# Mutating a minibinder against a TF-B3 domain-containing protein

The target was a TF-B3 domain-containing protein from *Nyssa sinensis*.

Target sequence (possibly a single domain of the protein): MNGRELSFKKKLSSTDVNRNLEIPRSRARHLPAGNQTMRVLEQNGRPWLLKCSRRRGGRRYLTDQWRDFVRTVTPRKGDILRFYYSAADVFRLDPLAL

Starting minibinder: GIEMKWEQHIYKIKKEDGSPLEVFVFIKTTTTKDGKKTTKTSKAWVAFVENGKAKTVEISASEFEKYKNDEKLLAKFLLEAVKKA

The two are predicted to dock like this:
């Protein structure tokens, strides 16, 4: 929390949980260019390699290990994920509440 | 109190078929000071992208620390972790 810069937050939809996380179109900061991989670190230190993939209509999604993340961490619709910028292509993720 | 530190290391290793693979090692160390006693615990993971698929596997932080200064032993250790992912 201290000195961290928020890249974006997402309140999870059913589609995010069942498919891939759709990145909000506006206000996301520090996203990698193109289809590059974000290295997302949970508070326990576990990394998730999430490709920032561009799809039809210019929408961007987190892919690759997103399905593994959902299976392991079990986020639910309505949970809020906050992604904080740490370094080039490295992001930290706050733990899920409760 | 409690202090947390995150580290990332990047290595290029050679798979059994001779092809290169870039792997990331992530280490989180928690240091707890209680009076005169200091306790450190670490968790570590290997992460990589192979054939367009990203994978992660937990590894022993103590073994990584033991091998990290021996290039051949580290490469063998990391390759074994990649096979388990």
């Amino acid at each position: 929390m201290n000195g961290r810069e928020l890249s974006f937050k997402k309140k999870l939809s059913s589609t995010d949980v069942n498919r891939n996380l759709e990145i909000p179109r506006s206000r996301a900061r520090h996203l990698p260019a193109g289809n590059q991989t974000m290295r997302v670190l949970e508070q326990n230190g576990r990394p998730w390699l999430l490709k920032c993939s561009r799809r039809r209509g210019g929408r961007r999604y987190l892919t690759d290990q997103w399905r593994d993340f959902v299976r392991t961490v079990t986020p639910r619709k309505g949970d809020i994920l906050r992604f904080y910028y740490s370094a080039a292509d490295v992001f930290r993720l706050d733990p899920l509440a409760l | 109190g409690i202090e947390m530190k995150w580290e990332q290391h990047i290595y290029k290793i050679k798979k059994e078929d001779g092809s290169p693979l870039e792997v990331f090692v992530f280490i989180k160390t928690t240091t707890t000071k209680d009076g005169k006693k200091t306790t450190k615990t670490s968790k570590a993971w290997v992460a990589f992208v192979e054939n367009g698929k990203a994978k992660t596997v937990e590894i022993s932080a103590s073994e990584f620390e033991k091998y990290k200064n021996d290039e051949k032993l580290l490469a063998k250790f990391l390759l074994e972790a990649v096979k388990k992912a």

All structures and binding outcomes described here were computed rather than measured.

## 1. I2K

I2K was expected to leave the complex with the target essentially unchanged. Binder Ile2, on the first strand, had no stable contact with the target, and neither did the lysine that replaced it. Swapping a hydrophobic side chain for a charged one probably mattered little because neither took part in the interface. The starting design remained the baseline, the best design so far and the parent of the next mutant.

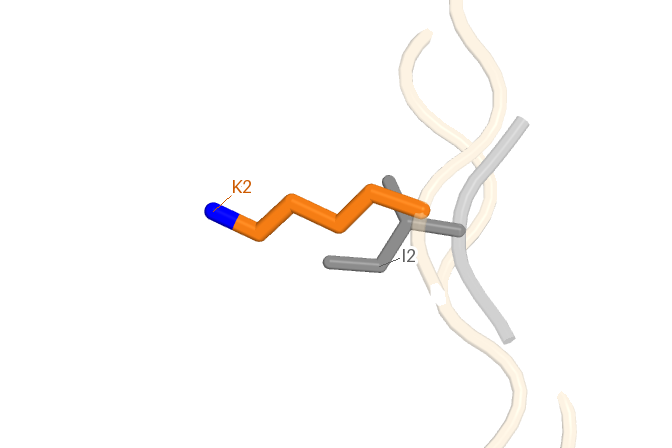
I2K, with the old side chain in gray and the new one in orange; target residues, blue in these close-ups, are too distant to appear here. Dashes in these pictures mark polar contacts in a single prediction; the text follows the consensus of the predictions, so the two can differ.

## 2. F26L and K28E

Our model suggested that F26L with K28E severely hindered recognition of the target. On the binder's second strand, Phe26 had rested against target Arg39, Leu41 and Pro47. Binder Lys28 had hydrogen-bonded to the backbone of target Gln43 and lain along Gln43, Asn44 and Gly45.

The mutant could not be placed reliably on the target. Leucine lacks the broad face of an aromatic ring, and glutamate cannot donate a hydrogen bond as lysine does, so either mutation could have been responsible. Both were dropped.

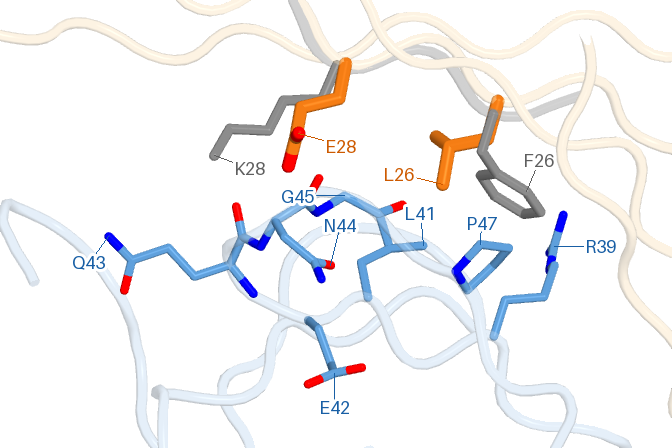
F26L and K28E, overlaid on the earlier design's pose, with target Arg39, Leu41 through Gly45, and Pro47.

## 3. V49I

Following V49I, the binder was predicted to hold the target more tightly. Val49, on the binder's third strand, had only grazed target Leu49, whereas isoleucine settled against target Thr37. Isoleucine keeps the branched shape that suits a strand and adds one carbon, which apparently gave it enough reach to meet the target. V49I joined the baseline.

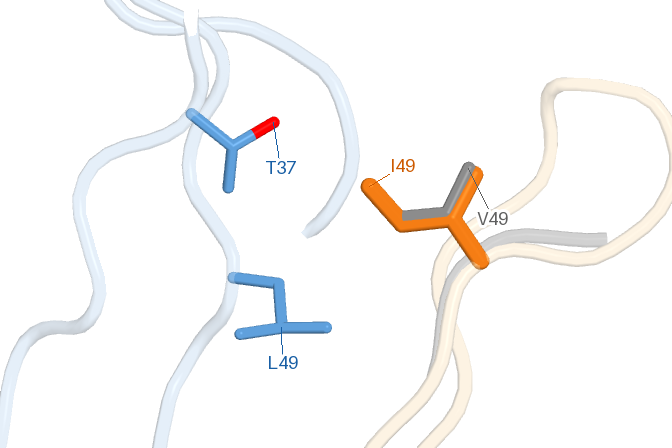
V49I beside target Thr37 and Leu49.

## 4. Q8I and F24W

Together, Q8I and F24W were expected to weaken the complex greatly. Binder Gln8, on the first strand, had leaned on target Arg39 and hydrogen-bonded to it. Isoleucine, whose side chain cannot form that bond, contacted target Val90 instead. On the second strand, binder Trp24 kept the contact Phe24 had made with target Arg39 and also reached target Leu49.

The new hydrophobic contacts may have been poor compensation for leaving the arginine without its polar partner, although the bulkier ring could also have hurt. The baseline stayed as it was.

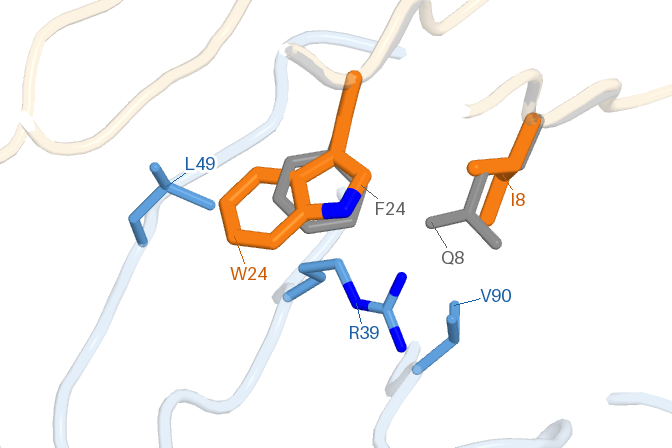
Q8I and F24W with target Arg39, Leu49 and Val90.

## 5. A47M

The model indicated that A47M sharply impaired recognition. Binder Ala47, on the third strand, had sat directly against target Leu49, and with methionine there was no trustworthy bound arrangement. Where a methyl group already touches the target, a long side chain probably holds the two surfaces apart. Alanine was retained.

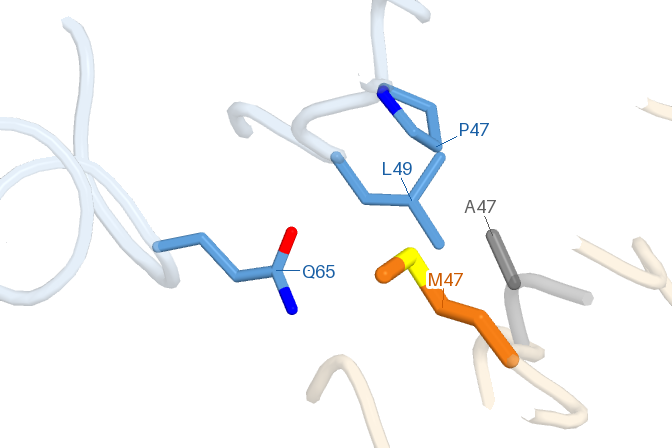
A47M near target Pro47, Leu49 and Gln65.

## 6. G52R

With G52R, the binder was predicted to bind more tightly. Gly52, in a binder loop, had scarcely reached target Asp64. Arginine formed a salt bridge with that aspartate, along with a backbone hydrogen bond to target Gln65. A long, positively charged side chain seemed well matched to this acidic spot on a target loop.

Contacts shifted elsewhere too. Binder Phe24 and Phe26 picked up target Leu49, and binder Ala47 met target Pro47. Meanwhile, binder Lys28 drew away from target Asn44 and Gly45, and binder Ala54 from target Leu49. G52R was carried forward alongside V49I.

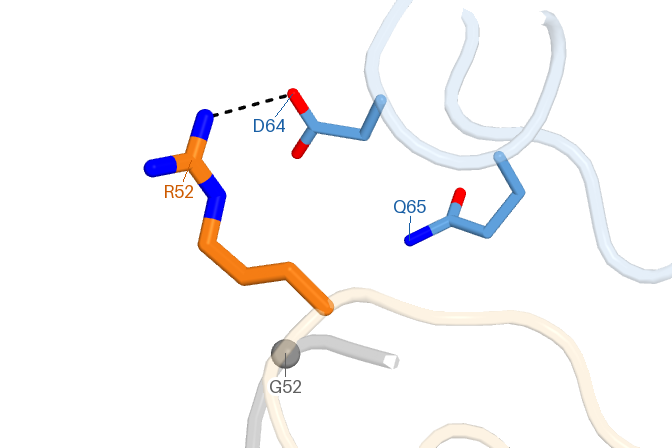
G52R with target Asp64 and Gln65, the old binder overlaid on the new pose.

## 7. R52N

R52N was expected to weaken the complex. Asparagine, shorter and uncharged, made no lasting contact from the binder loop, giving up both the salt bridge to target Asp64 and the hydrogen bond to target Gln65. The surrounding contacts that had shifted with G52R also reverted. This suggested that the earlier gain came from arginine's charge and reach, and that simply replacing glycine was not enough. Arg52 stayed.

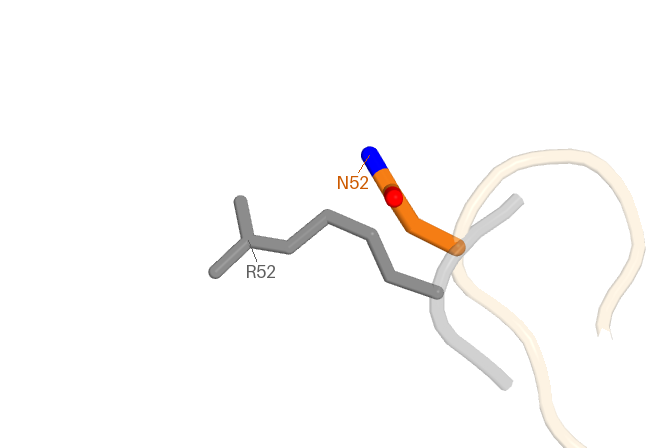
R52N, with the old binder overlaid on the new pose and no target residue near enough to show.

## 8. I49F

Our model suggested that I49F badly hindered recognition. In the current baseline, binder Ile49 lay against target Leu49 and Gln65, but the phenylalanine mutant found no convincing fit. Although the small step from valine to isoleucine had helped, a rigid ring was probably more than this third-strand site could accommodate. The baseline kept Ile49.

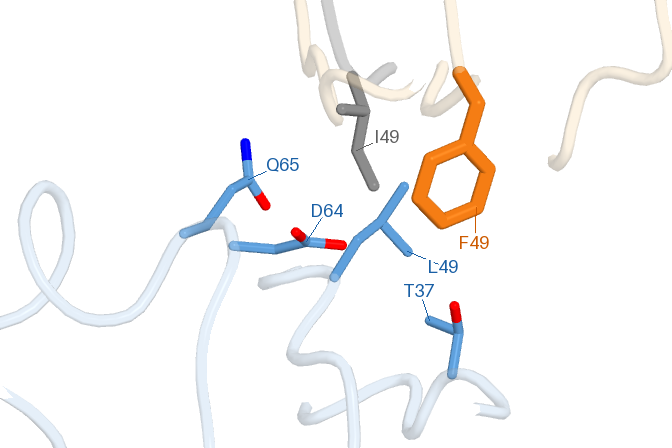
I49F among target Thr37, Leu49, Asp64 and Gln65.

## 9. Q8E and A47G

Following Q8E and A47G, the binder was predicted to grip the target more tightly. Glutamate is nearly the same shape as glutamine, and at binder position 8 it stayed against target Arg39 while turning the hydrogen bond into a salt bridge. Binder Ala47 had touched target Pro47 and Leu49, whereas glycine only brushed the leucine.

Elsewhere, binder Trp6 gained contact with target Gln43, and binder Lys28 with target Gln43 and Asn44. Binder Phe24 and Phe26 lost target Leu49, and binder Trp45 lost target Asn44. The salt bridge offered a plausible explanation, but removing a methyl group may also have let the surfaces settle differently, so neither mutation could take sole credit. Both entered the baseline.

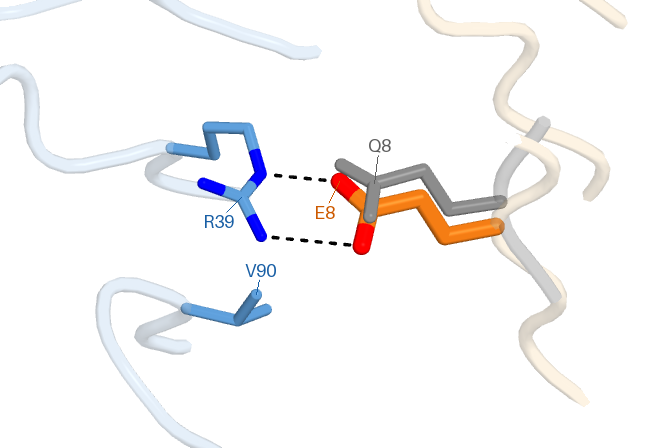
Q8E with target Arg39 and Val90.

## 10. F24S

F24S was expected to destabilize the complex substantially. The ring of binder Phe24 had lain against target Arg39, and the serine mutant had no dependable placement. Aromatic rings make good neighbors for arginine's long chain and flat, charged tip, and a small hydroxyl-bearing side chain probably could not supply that surface. Phe24 was kept.

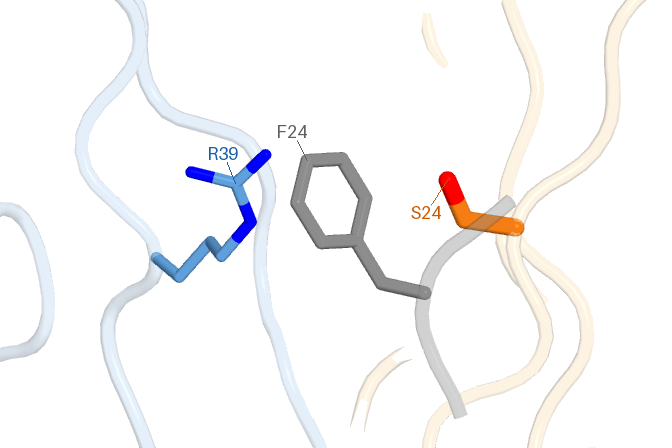
F24S next to target Arg39.

## 11. G47F and K55A

According to the model, G47F with K55A strongly hindered recognition. Binder Gly47 had been only marginally in touch with target Leu49, as had Lys55, on the binder's fourth strand, with target Leu49 and Gln65. No reliable complex emerged for the mutant. Crowding at binder position 47 would agree with the A47M result, though losing the lysine may have contributed. Neither mutation was adopted.

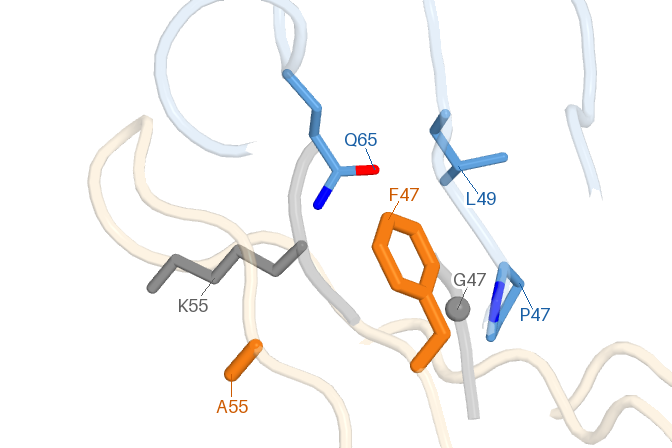
G47F and K55A with target Pro47, Leu49 and Gln65.

## 12. E8A

After E8A, the binder was predicted to bind far less tightly. Alanine lost the salt bridge and close packing that binder Glu8 had with target Arg39, and merely skimmed that residue and target Val90. A new contact between binder Ala54 and target Gln65 did not make up the difference. This single mutation pointed to the glutamate–arginine pair as a mainstay of the interface, and Glu8 remained.

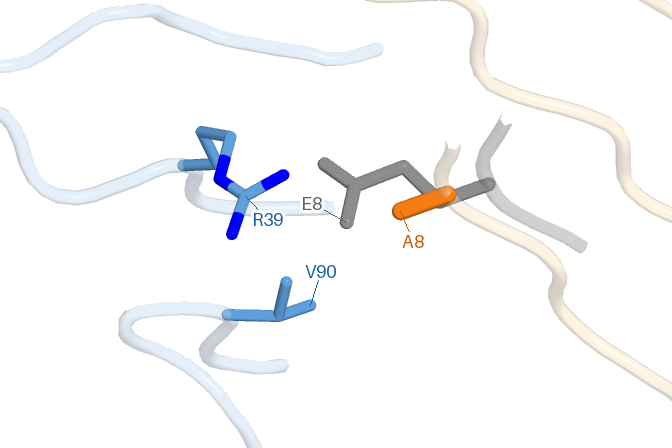
E8A beside target Arg39 and Val90.

## 13. E8D and K28R

The combination of E8D and K28R was expected to weaken the complex severely. The shorter aspartate at binder position 8 left target Arg39, forming a salt bridge with target Arg92 and a hydrogen bond with target Ser86 instead. At binder position 28, arginine barely reached target Gln43, losing lysine's hydrogen bond to that backbone and its fit along target Gln43 to Gly45.

Both mutations preserved charge, so length and shape apparently mattered at one or both sites. The baseline was unchanged.

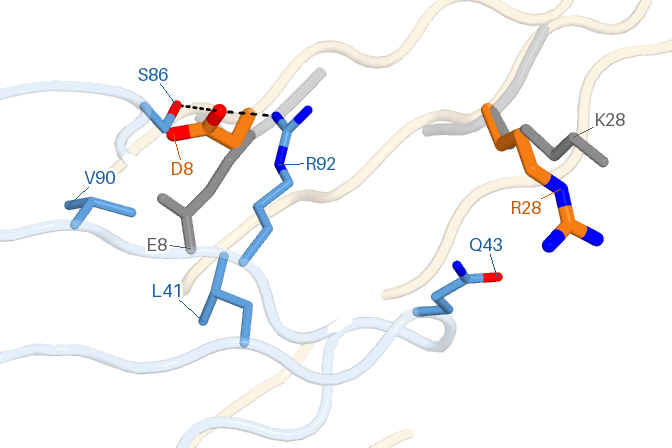
E8D and K28R with target Leu41, Gln43, Ser86, Val90 and Arg92, the old binder overlaid on the new pose.

## 14. F48L and A54V

Our model suggested that F48L with A54V greatly impaired recognition. Binder Phe48, on the third strand, had made only glancing contact with target Leu49, while binder Ala54, on the fourth, had nestled against target Leu49 and Asp64. The mutant's position on the target was too uncertain for its contacts to reveal the cause. Valine may have crowded a close fit, or the phenylalanine may have supported the binder's own fold. Both mutations were discarded.

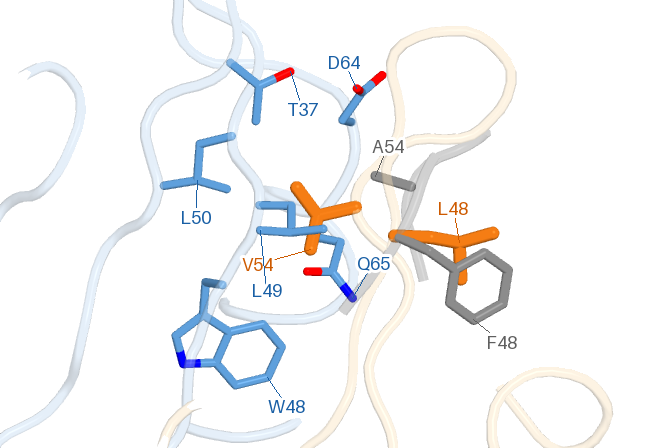
F48L and A54V, overlaid on the earlier design's pose, with target Thr37, Trp48, Leu49, Leu50, Asp64 and Gln65.

## 15. F26M and K28L

Following F26M and K28L, predicted binding was much weaker. Binder Met26 still touched target Arg39 and Pro47 but missed Leu41, which the ring had covered. Binder Leu28 retained only target Gly45, losing Gln43 and Asn44 and the hydrogen bond to the target backbone. Binder Trp6 gained contact with target Gly45, while binder Glu8 no longer packed against target Arg39. Both new side chains covered less of the target, so either could have been costly, and neither was kept.

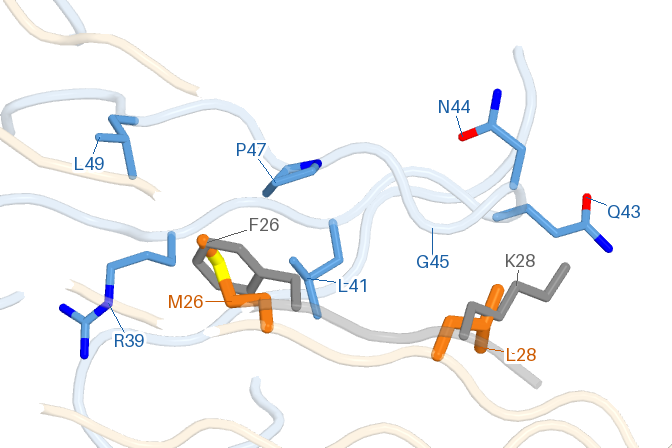
F26M and K28L with target Arg39, Leu41, Gln43 through Gly45, Pro47 and Leu49.

## 16. F26M

F26M alone was expected to weaken the complex greatly. This time binder Met26 reached target Leu41 and Pro47 but missed Arg39. In both methionine mutants, the flexible chain seemed unable to span the patch that phenylalanine covered. F26M was thus enough for a large predicted loss, leaving the separate effect of K28L unresolved. The baseline retained Phe26.

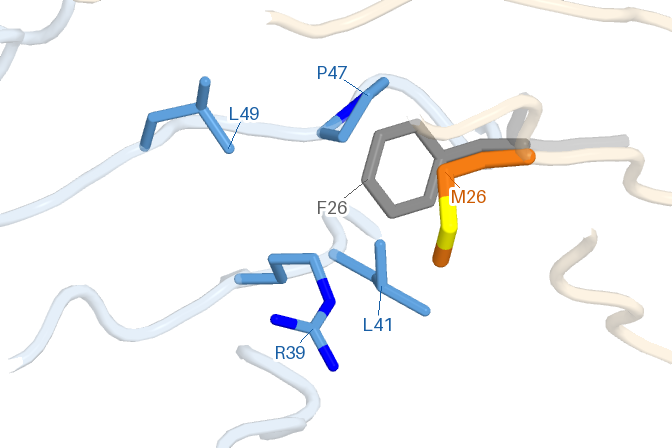
F26M facing target Arg39, Leu41, Pro47 and Leu49.

## 17. E8K

The model indicated that E8K seriously disrupted recognition. Binder Glu8 had paired with the positive charge of target Arg39, and the lysine mutant yielded no credible bound structure. Reversing the charge probably replaced attraction with repulsion. The mutation was not carried forward.

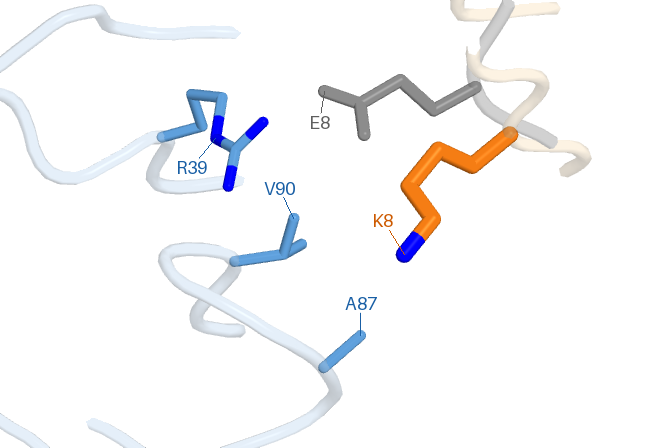
E8K near target Arg39, Ala87 and Val90.

## 18. F26Y

With F26Y, the binder was predicted to hold the target far less tightly. Binder Tyr26 touched target Arg39, Leu41 and Pro47 just as phenylalanine had, and the only loss was the packing of binder Lys28 against target Gln43. The contacts did not explain so large a drop. One possibility was that the added hydroxyl became partly buried without a hydrogen-bond partner. Phe26 stayed.

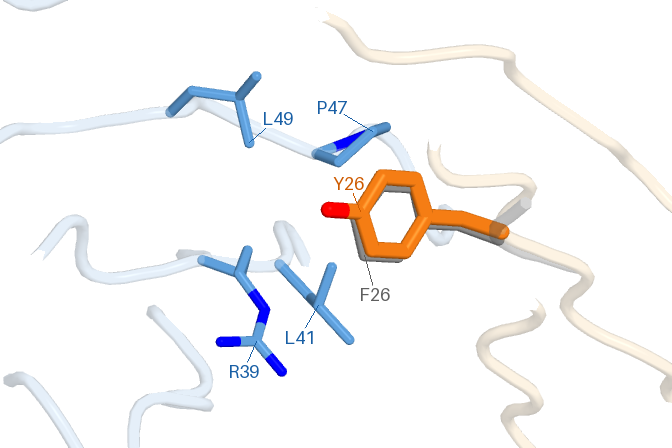
F26Y with target Arg39, Leu41, Pro47 and Leu49.

## What this target wants from a binder

The best design carried Q8E, A47G, V49I and G52R, and its predicted binding was far better than that of the starting design, with a confidently modelled interface.

Final sequence: GIEMKWEEHIYKIKKEDGSPLEVFVFIKTTTTKDGKKTTKTSKAWVGFIENRKAKTVEISASEFEKYKNDEKLLAKFLLEAVKKA

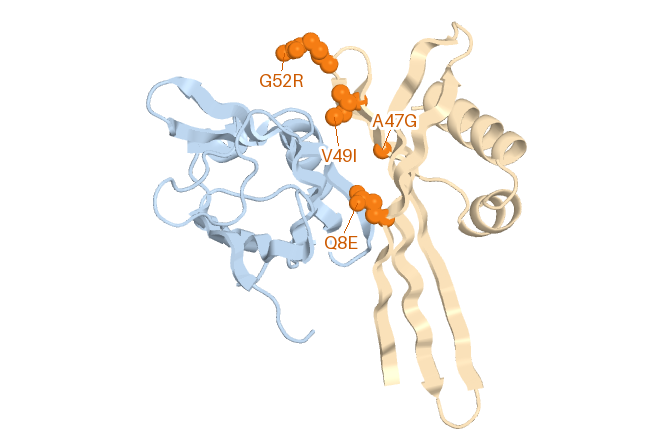
The whole final complex, with the target in pale blue, the binder in pale orange and the side chains that differ from the start as orange spheres.

The predictions favored surrounding target Arg39 with a glutamate at binder position 8 and phenylalanines at 24 and 26, the last also spanning target Leu41 and Pro47. Near the target's loops, they favored arginine at binder position 52, which paired with target Asp64 when introduced, although that bridge was not among the final model's main contacts. They also supported keeping binder Lys28 against the backbone of target Gln43, with the caveat that it was never mutated alone.

Around target Thr37 and Leu49, the preference was for modest size: isoleucine at binder position 49, glycine or alanine at 47, and probably alanine at 54. The rest of the modelled interface came from positions that were never varied. Binder Trp6 lay against target Met1, Leu41, Gln43 and Arg92, and binder Trp45 against target Gly45, Arg46 and Pro47. Binder Thr56 touched target Pro47 and Leu49 and hydrogen-bonded to target Gln65.

The predictions argued against a small or positive side chain at binder position 8, serine at 24, bulk at 47, an aromatic ring at 49 and a short, neutral residue at 52. At binder position 26, they disfavored even substitutes as similar to phenylalanine as methionine and tyrosine.